A surface that mixes arginines with exposed hydrocarbon and open backbone poses several chemical problems at once. Its charges need partners to replace the water they lose, its nonpolar groups need a matching shape, and its peptide groups need well-aligned hydrogen bonds. Such a site, spread over helices, strands and loops of a DUF5615 domain-containing protein, was the target for an antibody Fv. All structures and changes in binding described here came from computation, not experiment.

The target sequence was: MKFVADENLDRQVVERLRGDGHVVWYVAEMAPGVSDQDVLNLANHEQAVLVTADKDFGELVFRQHLLSPGVILLRLTELLPTVKAEVLARAITGHMKEMAGNFVVVSHRAIRIRQSRT

The starting Fv was: VH: QVQLVESGGGVVRPGRSLRLSCAASGFTGDLAAENWVRQAPGKGLEWVAYIYLGELFKYYRDSVKGRFTISRDDSKNTLYLQMNSLRTEDTAVYYCARIGIIVETDEGATLDPEVWGLGTTVTVSS VL: DIVMTQSPLSLSVTPGEPASISCRSSQSLDDFDGSISLDWYLQKPGHSPQLLIYLVSYRASGVPDRFSGSGSGTEYTLKISRVEAEDVGVYYCMQSTELPFTFGQGTKLEIK

Backbone model:
Amino acid sequence: MKFVADENLDRQVVERLRGDGHVVWYVAEMAPGVSDQDVLNLANHEQAVLVTADKDFGELVFRQHLLSPGVILLRLTELLPTVKAEVLARAITGHMKEMAGNFVVVSHRAIRIRQSRT
Amino acid sequence: QVQLVESGGGVVRPGRSLRLSCAASGFTGDLAAENWVRQAPGKGLEWVAYIYLGELFKYYRDSVKGRFTISRDDSKNTLYLQMNSLRTEDTAVYYCARIGIIVETDEGATLDPEVWGLGTTVTVSS
Amino acid sequence: DIVMTQSPLSLSVTPGEPASISCRSSQSLDDFDGSISLDWYLQKPGHSPQLLIYLVSYRASGVPDRFSGSGSGTEYTLKISRVEAEDVGVYYCMQSTELPFTFGQGTKLEIK
């Protein structure tokens, strides 16, 4: 799959996705000061899923239908970065078909998949 | 069909140690978390410890942190609780439980089968 | 930690009549998307706990439809439309929204 990882996402998560064979644009590796709009434009152009731990950004993108490929929000605040990477990798392996085009929240107990349109 | 069987309970004096085992048979879904839950005599349920993704993440209730260690042996498909510096308030039946991940969509939810053991009794008394 | 408070703590019911158990959380369990990680368990005498309801209102596999759950925010209810003798035991609510997971203190249901 193709992903855009928000600049606040742990590098260990990005490295795991790349190690599993996914294409990842990591905003922290791009020019400093890239705007949220630039990130969204890239993700839509490349048909990449946004991966973020920023709840407010994820909610905005979802509610305003700003990204057709979908969003994954990580709600794993208490976990070490390598554990977050493993959780996401396993969720993708198990539920990739349901994730595409949707808003997905990954937490300790649940994978929540919300359709991005009415 | 998943089954969980606890062992290693017993009667010990305060300050001593016990190691509980929880042997699992069968296969459960991905992302399942393994837990220890205890119940003091005549009291309610109390969550004790959580282990996730083999041994990558461990979490403890505050009253046991530093004294109890949750661990797993993948080759034996067995969960452990090492209980050091036992206190009288640790007296309880200890259950192991595999709590599956929930997948929730707009159409509904699914849950991998949740499994609890039968419990093993720990009594800490002088 | 999120504190879960149940009422009543004890309930005596004539078979065939309804029963209702309340659970209150010390903070809202609602997530921003409306999801709520609130479960109900039954512990029958001499047995380990068994899951009845998850995510407020979903019945676990094999649970009769006389059991139903509802609620949001800080207030949740388990209802049994017609109590049967096999329903005897202690009922617990549990939140799994955040660690540590926490249980209510339990509601003992007895047959009159």
């Amino acid at each position: 799959m193709k992903f855009v990882a928000d600049e606040n996402l742990d590098r260990q998560v990005v490295e795991r996705l790349r190690g599993d064979g996914h294409v990842v644009w990591y905003v922290a590796e791009m020019a400093p000061g890239v705007s949220d709009q630039d990130v969204l434009n890239l993700a839509n152009h490349e048909q990449a899923v946004l991966v973020t731990a920023d709840k407010d950004f994820g909610e905005l993108v979802f509610r305003q239908h700003l990204l057709s490929p979908g969003v994954i929000l990580l709600r794993l605040t208490e976990l070490l970065p390598t554990v977050k990477a493993e959780v996401l990798a396993r969720a993708i392996t198990g539920h990739m078909k349901e994730m595409a085009g949707n808003f997905v929240v990954v937490s300790h107990r649940a994978i929540r998949i919300r359709q991005s349109r009415t | 069909q998943v089954q969980l069987v606890e062992s290693g309970g017993g009667v010990v004096r305060p300050g001593r140690s016990l190691r509980l085992s929880c042997a699992a048979s069968g296969f459960t879904g991905d992302l399942a978390a393994e837990n220890w839950v205890r119940q003091a005599p005549g009291k309610g349920l109390e969550w004790v410890a959580y282990i996730y993704l083999g041994e990558l993440f461990k979490y403890y209730r505050d009253s046991v942190k530093g004294r109890f260690t949750i661990s797993r042996d993948d080759s034996k498909n067995t969960l452990y609780l090492q209980m050091n510096s036992l206190r009288t308030e640790d007296t309880a039946v200890y259950y192991c439980a595999r709590i599956g991940i929930i997948v929730e969509t707009d159409e509904g939810a699914t849950l991998d089968p949740e499994v609890w053991g039968l419990g093993t009794t720990v009594t800490v008394s002088s | 930690d999120i504190v879960m408070t149940q009422s009543p703590l004890s309930l005596s019911v004539t078979p065939g009549e309804p029963a209702s158990i309340s659970c209150r959380s010390s903070q809202s369990l609602d997530d921003f998307d409306g999801s709520i990680s609130l479960d109900w368990y039954l512990q029958k005498p001499g047995h380990s706990p068994q899951l009845l309801i998850y995510l407020v209102s979903y019945r676990a596999s094999g649970v009769p439809d006389r059991f139903s759950g509802s609620g949001s925010g800080t207030e949740y209810t388990l209802k049994i439309s017609r109590v049967e003798a096999e329903d005897v035991g202690v009922y617990y609510c549990m939140q799994s929204t955040e660690l540590p997971f926490t249980f209510g203190q339990g509601t003992k249901l007895e047959i009159k």

HC and LC mark the antibody's heavy and light chains, and numbering runs sequentially along each chain, without an antibody numbering scheme. In the starting model, HC CDR-H2 lay against the target helix bearing V83, E86, V87 and R90, while HC CDR-H3 paired with the target backbone from R109 to I113. LC CDR-L1 reached target R75, R112 and neighboring side chains. Each mutant was compared with the parent, meaning the best design up to that point.

LC F32D, in CDR-L1, was predicted to diminish binding. The phenyl ring had rested against target L73, F103 and V105, flanked by K55 and E59, whereas the aspartate mutant could not be placed reliably. A short, charged side chain probably made a poor replacement on this partly hydrophobic patch.

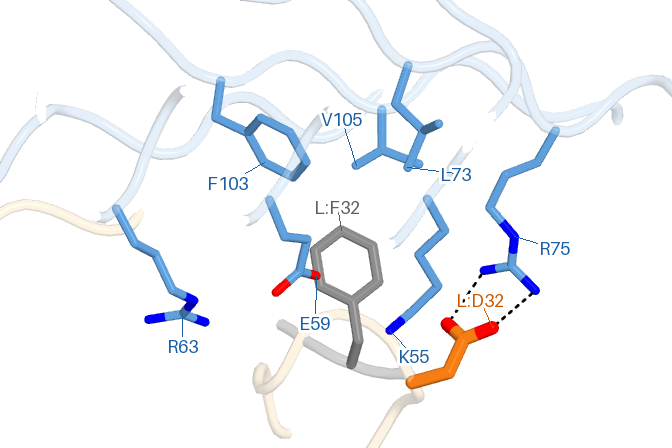
LC F32D is shown near target K55, E59, L73, F103 and V105, with the old side chain gray, the new one orange and target residues blue. Dashes in these pictures mark polar contacts in a single prediction; the discussion ignores those that don't recur across predictions.

LC F32L was also predicted to diminish binding. Leucine kept the position nonpolar, yet no dependable model of the complex emerged. Taken with the aspartate result, this suggested that the patch around target L73 and F103 called for the size or flat face of a ring as well as hydrophobicity.

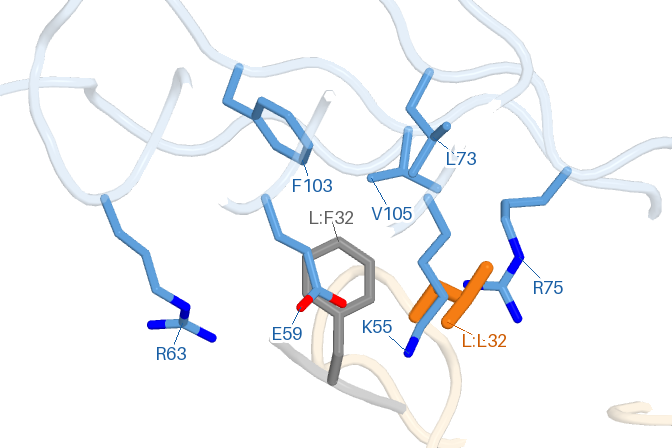
LC F32L is overlaid on the parent's pose, beside target K55, E59, L73, F103 and V105.

HC L53P, in CDR-H2, left predicted binding about the same. Leucine had touched E86, V87 and R90 on the target helix, and proline reached only R90. HC L31 also lost its contact with target R90, while HC Y52 gained one with target V83, which may have offered some compensation. Leucine was retained.

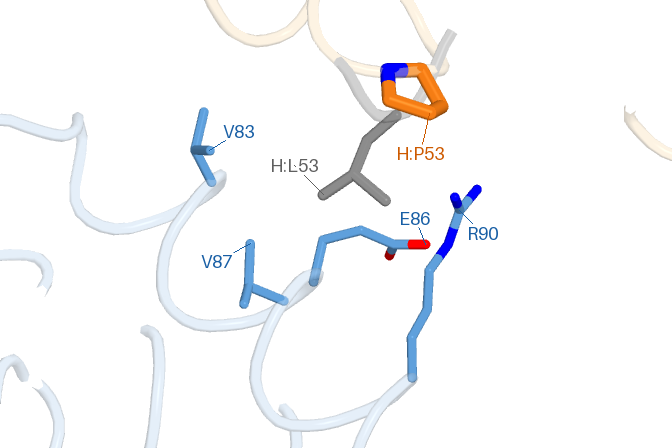
HC L53P is shown with target V83, E86, V87 and R90.

With LC D31M, binding was predicted to diminish. This CDR-L1 aspartate had formed salt bridges with target R75 and R112, which a neutral methionine cannot do. The mutant's placement was uncertain, but leaving these arginines with less countercharge was a plausible cause.

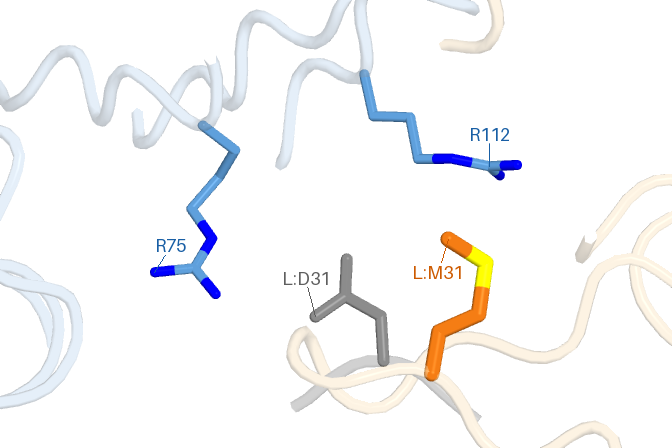
LC D31M is shown with target R75 and R112.

HC I101F, in CDR-H3, was predicted to boost binding. Isoleucine had contacted target R109 and A110; phenylalanine kept those contacts and extended them to H108 and I111. The broader side chain apparently covered more of the stretch where the target loop became a strand, outweighing a lost contact between HC L56 and target V83. This mutant became the parent.

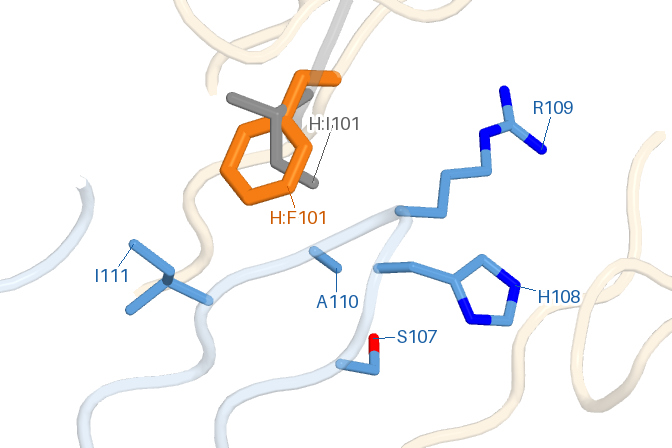
HC I101F appears beside target H108, R109, A110 and I111.

HC G100Q was predicted to diminish binding sharply. The glycine, next to the new phenylalanine, had made a backbone hydrogen bond to target R109, and the mutant gave no trustworthy binding geometry. Glycine takes up little room and allows unusual backbone angles, and CDR-H3 may have depended on either property.

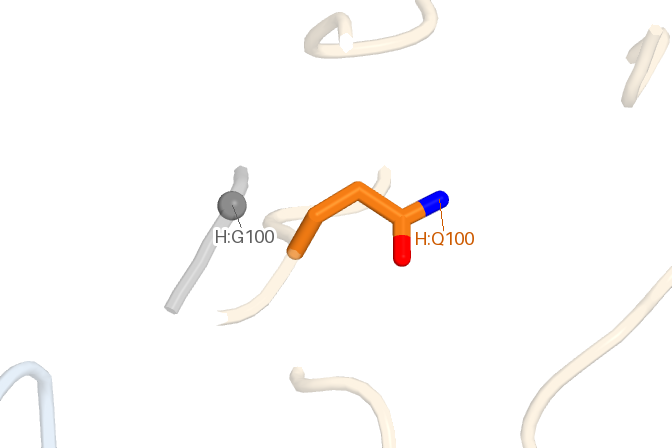
HC G100Q is overlaid on the parent's pose, with no target residue near enough to be drawn.

The CDR-H2 substitution HC Y52W was predicted to boost binding. Tyrosine had lain against target V87 and H108 and hydrogen-bonded to the H108 backbone. Tryptophan gave up that bond and touched the same residues, so the contacts alone did not explain the gain. Its larger ring may have filled the space between helix and loop more closely. The substitution was carried forward.

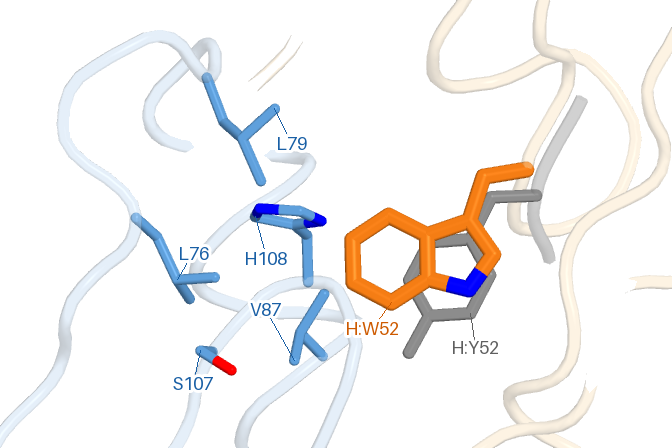
HC Y52W is shown among target L76, L79, V87, S107 and H108.

For LC S37L, in CDR-L1, the prediction was a boost in binding. Serine had only grazed target R112, whereas leucine settled against target R109, whose side chain offers a hydrocarbon stem as well as a charge. Nearby, HC E114 gained a salt bridge to R109, and LC S96 exchanged its packing against that arginine for a backbone hydrogen bond with target H108. A better enclosure of R109 seemed the likely benefit, and leucine joined the parent.

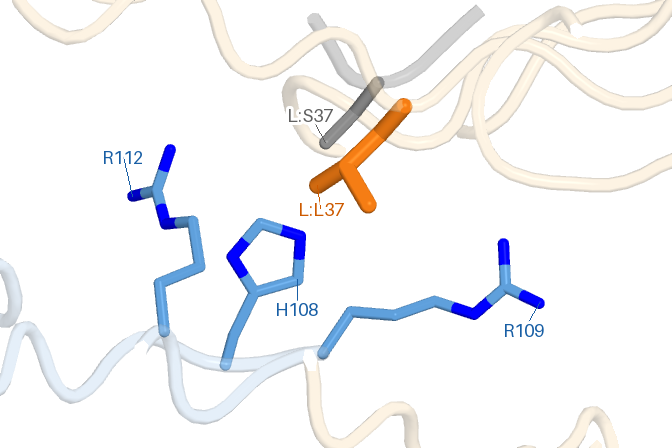
LC S37L is shown with target H108, R109 and R112.

HC F101L was predicted to diminish binding. Leucine still met target R109, A110 and I111 but fell short of H108. The salt bridge from HC E114 to target R109 disappeared, as did a contact between HC L31 and target V87. Since isoleucine had also missed H108, the reach of the aromatic ring appeared to matter, and phenylalanine stayed.

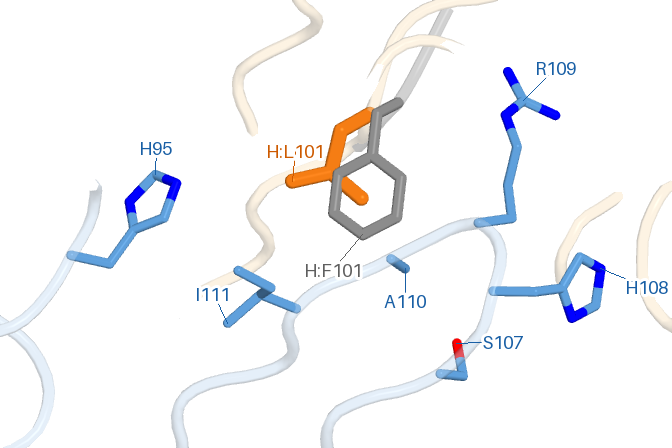
HC F101L appears with target H95 and the segment from S107 to I111.

LC L37F made no appreciable difference to predicted binding. The ring added target H108 and A110 to leucine's contact with R109. Elsewhere, LC D33 gained a salt bridge to target R75, but LC D31 lost its bridge to target R112 and HC D106 no longer lay against target R114. Gains and losses may have cancelled, and the parent kept leucine.

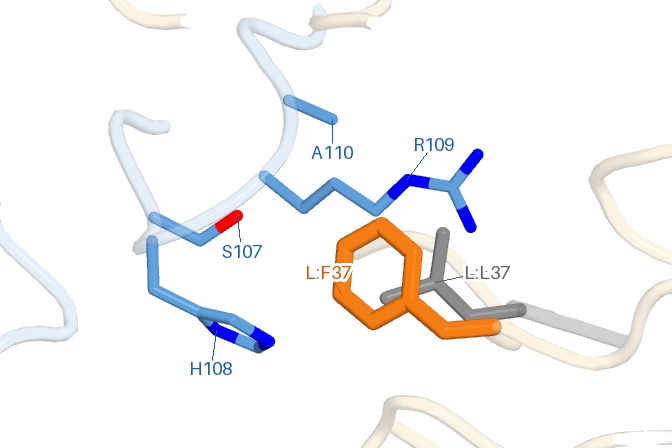
LC L37F is shown beside target S107, H108, R109 and A110.

Predicted binding was essentially unchanged by HC T110V. Neither threonine nor the similarly shaped valine made a persistent target contact from this CDR-H3 position, which probably explained the tolerance. Packing of HC D106 against target R114 and of LC D31 against target R112 lapsed without evident cost. The substitution was not adopted.

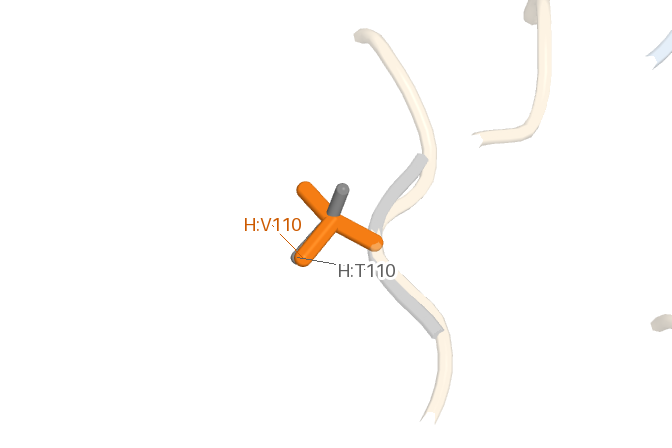
HC T110V is shown with no target residue close enough to be drawn.

HC D106I, also in CDR-H3, was predicted to diminish binding. Aspartate had touched target R114, hydrogen-bonded to the backbone of Q115 and formed a salt bridge with R117. Isoleucine merely leaned against Q115. Nonpolar contact seemed unable to replace what a carboxylate supplied at this basic end of the target.

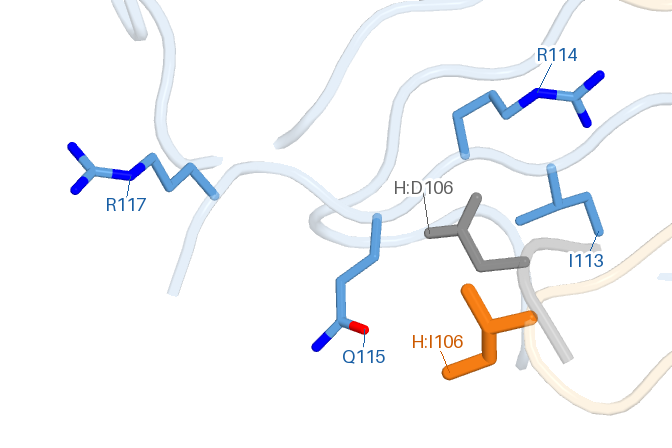
HC D106I is shown with target I113, R114, Q115 and R117.

The charge reversal HC E104R was predicted to leave binding much as it was. Glutamate's salt bridge to target R114 was lost, and arginine brought a like charge close to target R112, which exchanged LC D31 for HC D106 as a salt-bridge partner. The backbone hydrogen bonds to target I111 and I113 survived, suggesting that this CDR-H3 position worked largely through its main chain. Glutamate remained in the parent.

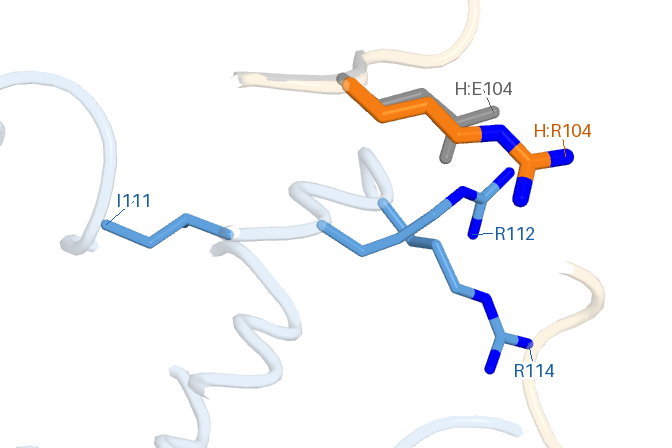
HC E104R appears beside target I111, R112 and R114.

HC G100W was predicted to diminish binding greatly. Tryptophan preserved the backbone hydrogen bond to target R109 and packed against that residue, while HC I102 lost its own packing there. The other losses, at HC D106 and LC D31, had been tolerated in HC T110V, so the contacts hardly accounted for so large an effect. With glutamine also strongly disfavored, a need for glycine's small size or backbone freedom was the simplest inference.

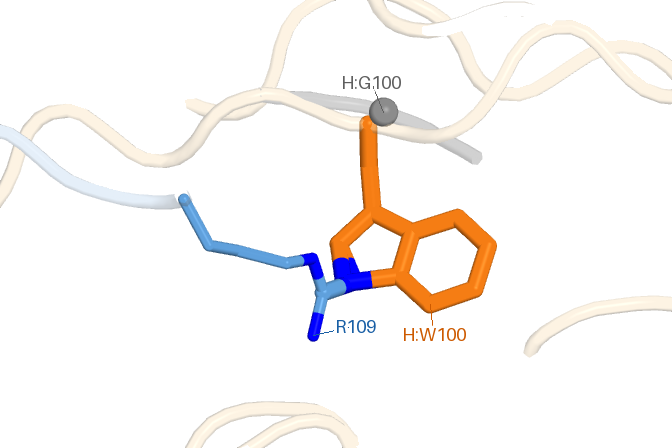
HC G100W is shown with target R109.

In CDR-L1, LC S35D was predicted to diminish binding. Serine had hydrogen-bonded to target R112; aspartate stayed in contact but formed neither that bond nor a salt bridge. LC D31 also lost its bridge to R112, although LC D33 gained a backbone hydrogen bond there. The small hydroxyl probably fitted better than another carboxylate in an already acidic loop, and serine was kept.

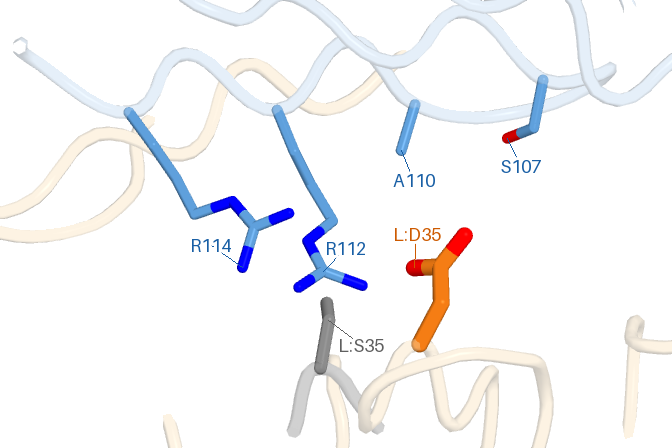
LC S35D is shown among target S107, A110, R112 and R114.

The best design overall combined HC I101F, HC Y52W and LC S37L. It had a confidently modelled interface and was predicted to bind far better than the starting Fv.

Its sequence was: VH: QVQLVESGGGVVRPGRSLRLSCAASGFTGDLAAENWVRQAPGKGLEWVAYIWLGELFKYYRDSVKGRFTISRDDSKNTLYLQMNSLRTEDTAVYYCARIGFIVETDEGATLDPEVWGLGTTVTVSS VL: DIVMTQSPLSLSVTPGEPASISCRSSQSLDDFDGSILLDWYLQKPGHSPQLLIYLVSYRASGVPDRFSGSGSGTEYTLKISRVEAEDVGVYYCMQSTELPFTFGQGTKLEIK

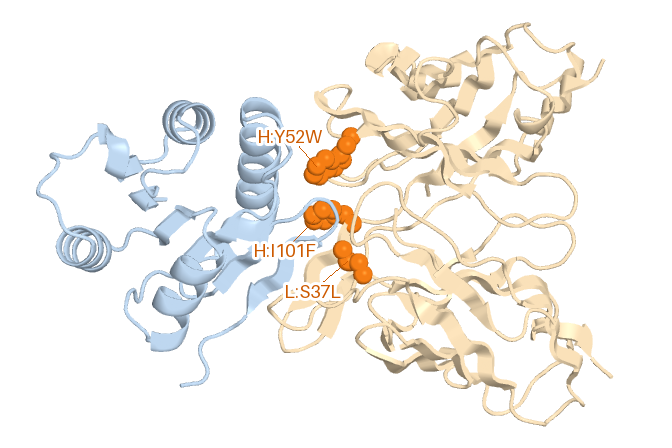
The whole final complex is shown with the target pale blue, the Fv pale orange, and the side chains of HC W52, HC F101 and LC L37 as orange spheres.

The predictions favored a binder that paired its backbone with the target's R109 to I113 segment, here through HC I102 and HC E104, and surrounded target H108 and R109 with side chains. That meant glycine at HC 100, phenylalanine at HC 101, tryptophan at HC 52, and a sizeable nonpolar residue, leucine or phenylalanine, at LC 37. Phenylalanine was also preferred at LC 32, against target L73 and F103. The target's arginines were best served by well-placed polar groups: aspartate at LC 31 for R75 and R112, aspartate at HC 106 for R117, and serine at LC 35 for R112. In the final model, LC D39 and HC E114 supplied the countercharge for target R109.

The changes to avoid, by these predictions, were adding bulk at HC 100, trading the rings at LC 32 and HC 101 for smaller side chains, and making LC D31 or HC D106 hydrophobic. HC 53, HC 104 and HC 110 each tolerated the one substitution tried. Charge alone was a poor guide, since an added acid beside target R112 was disfavored where it replaced a hydrogen-bonding serine.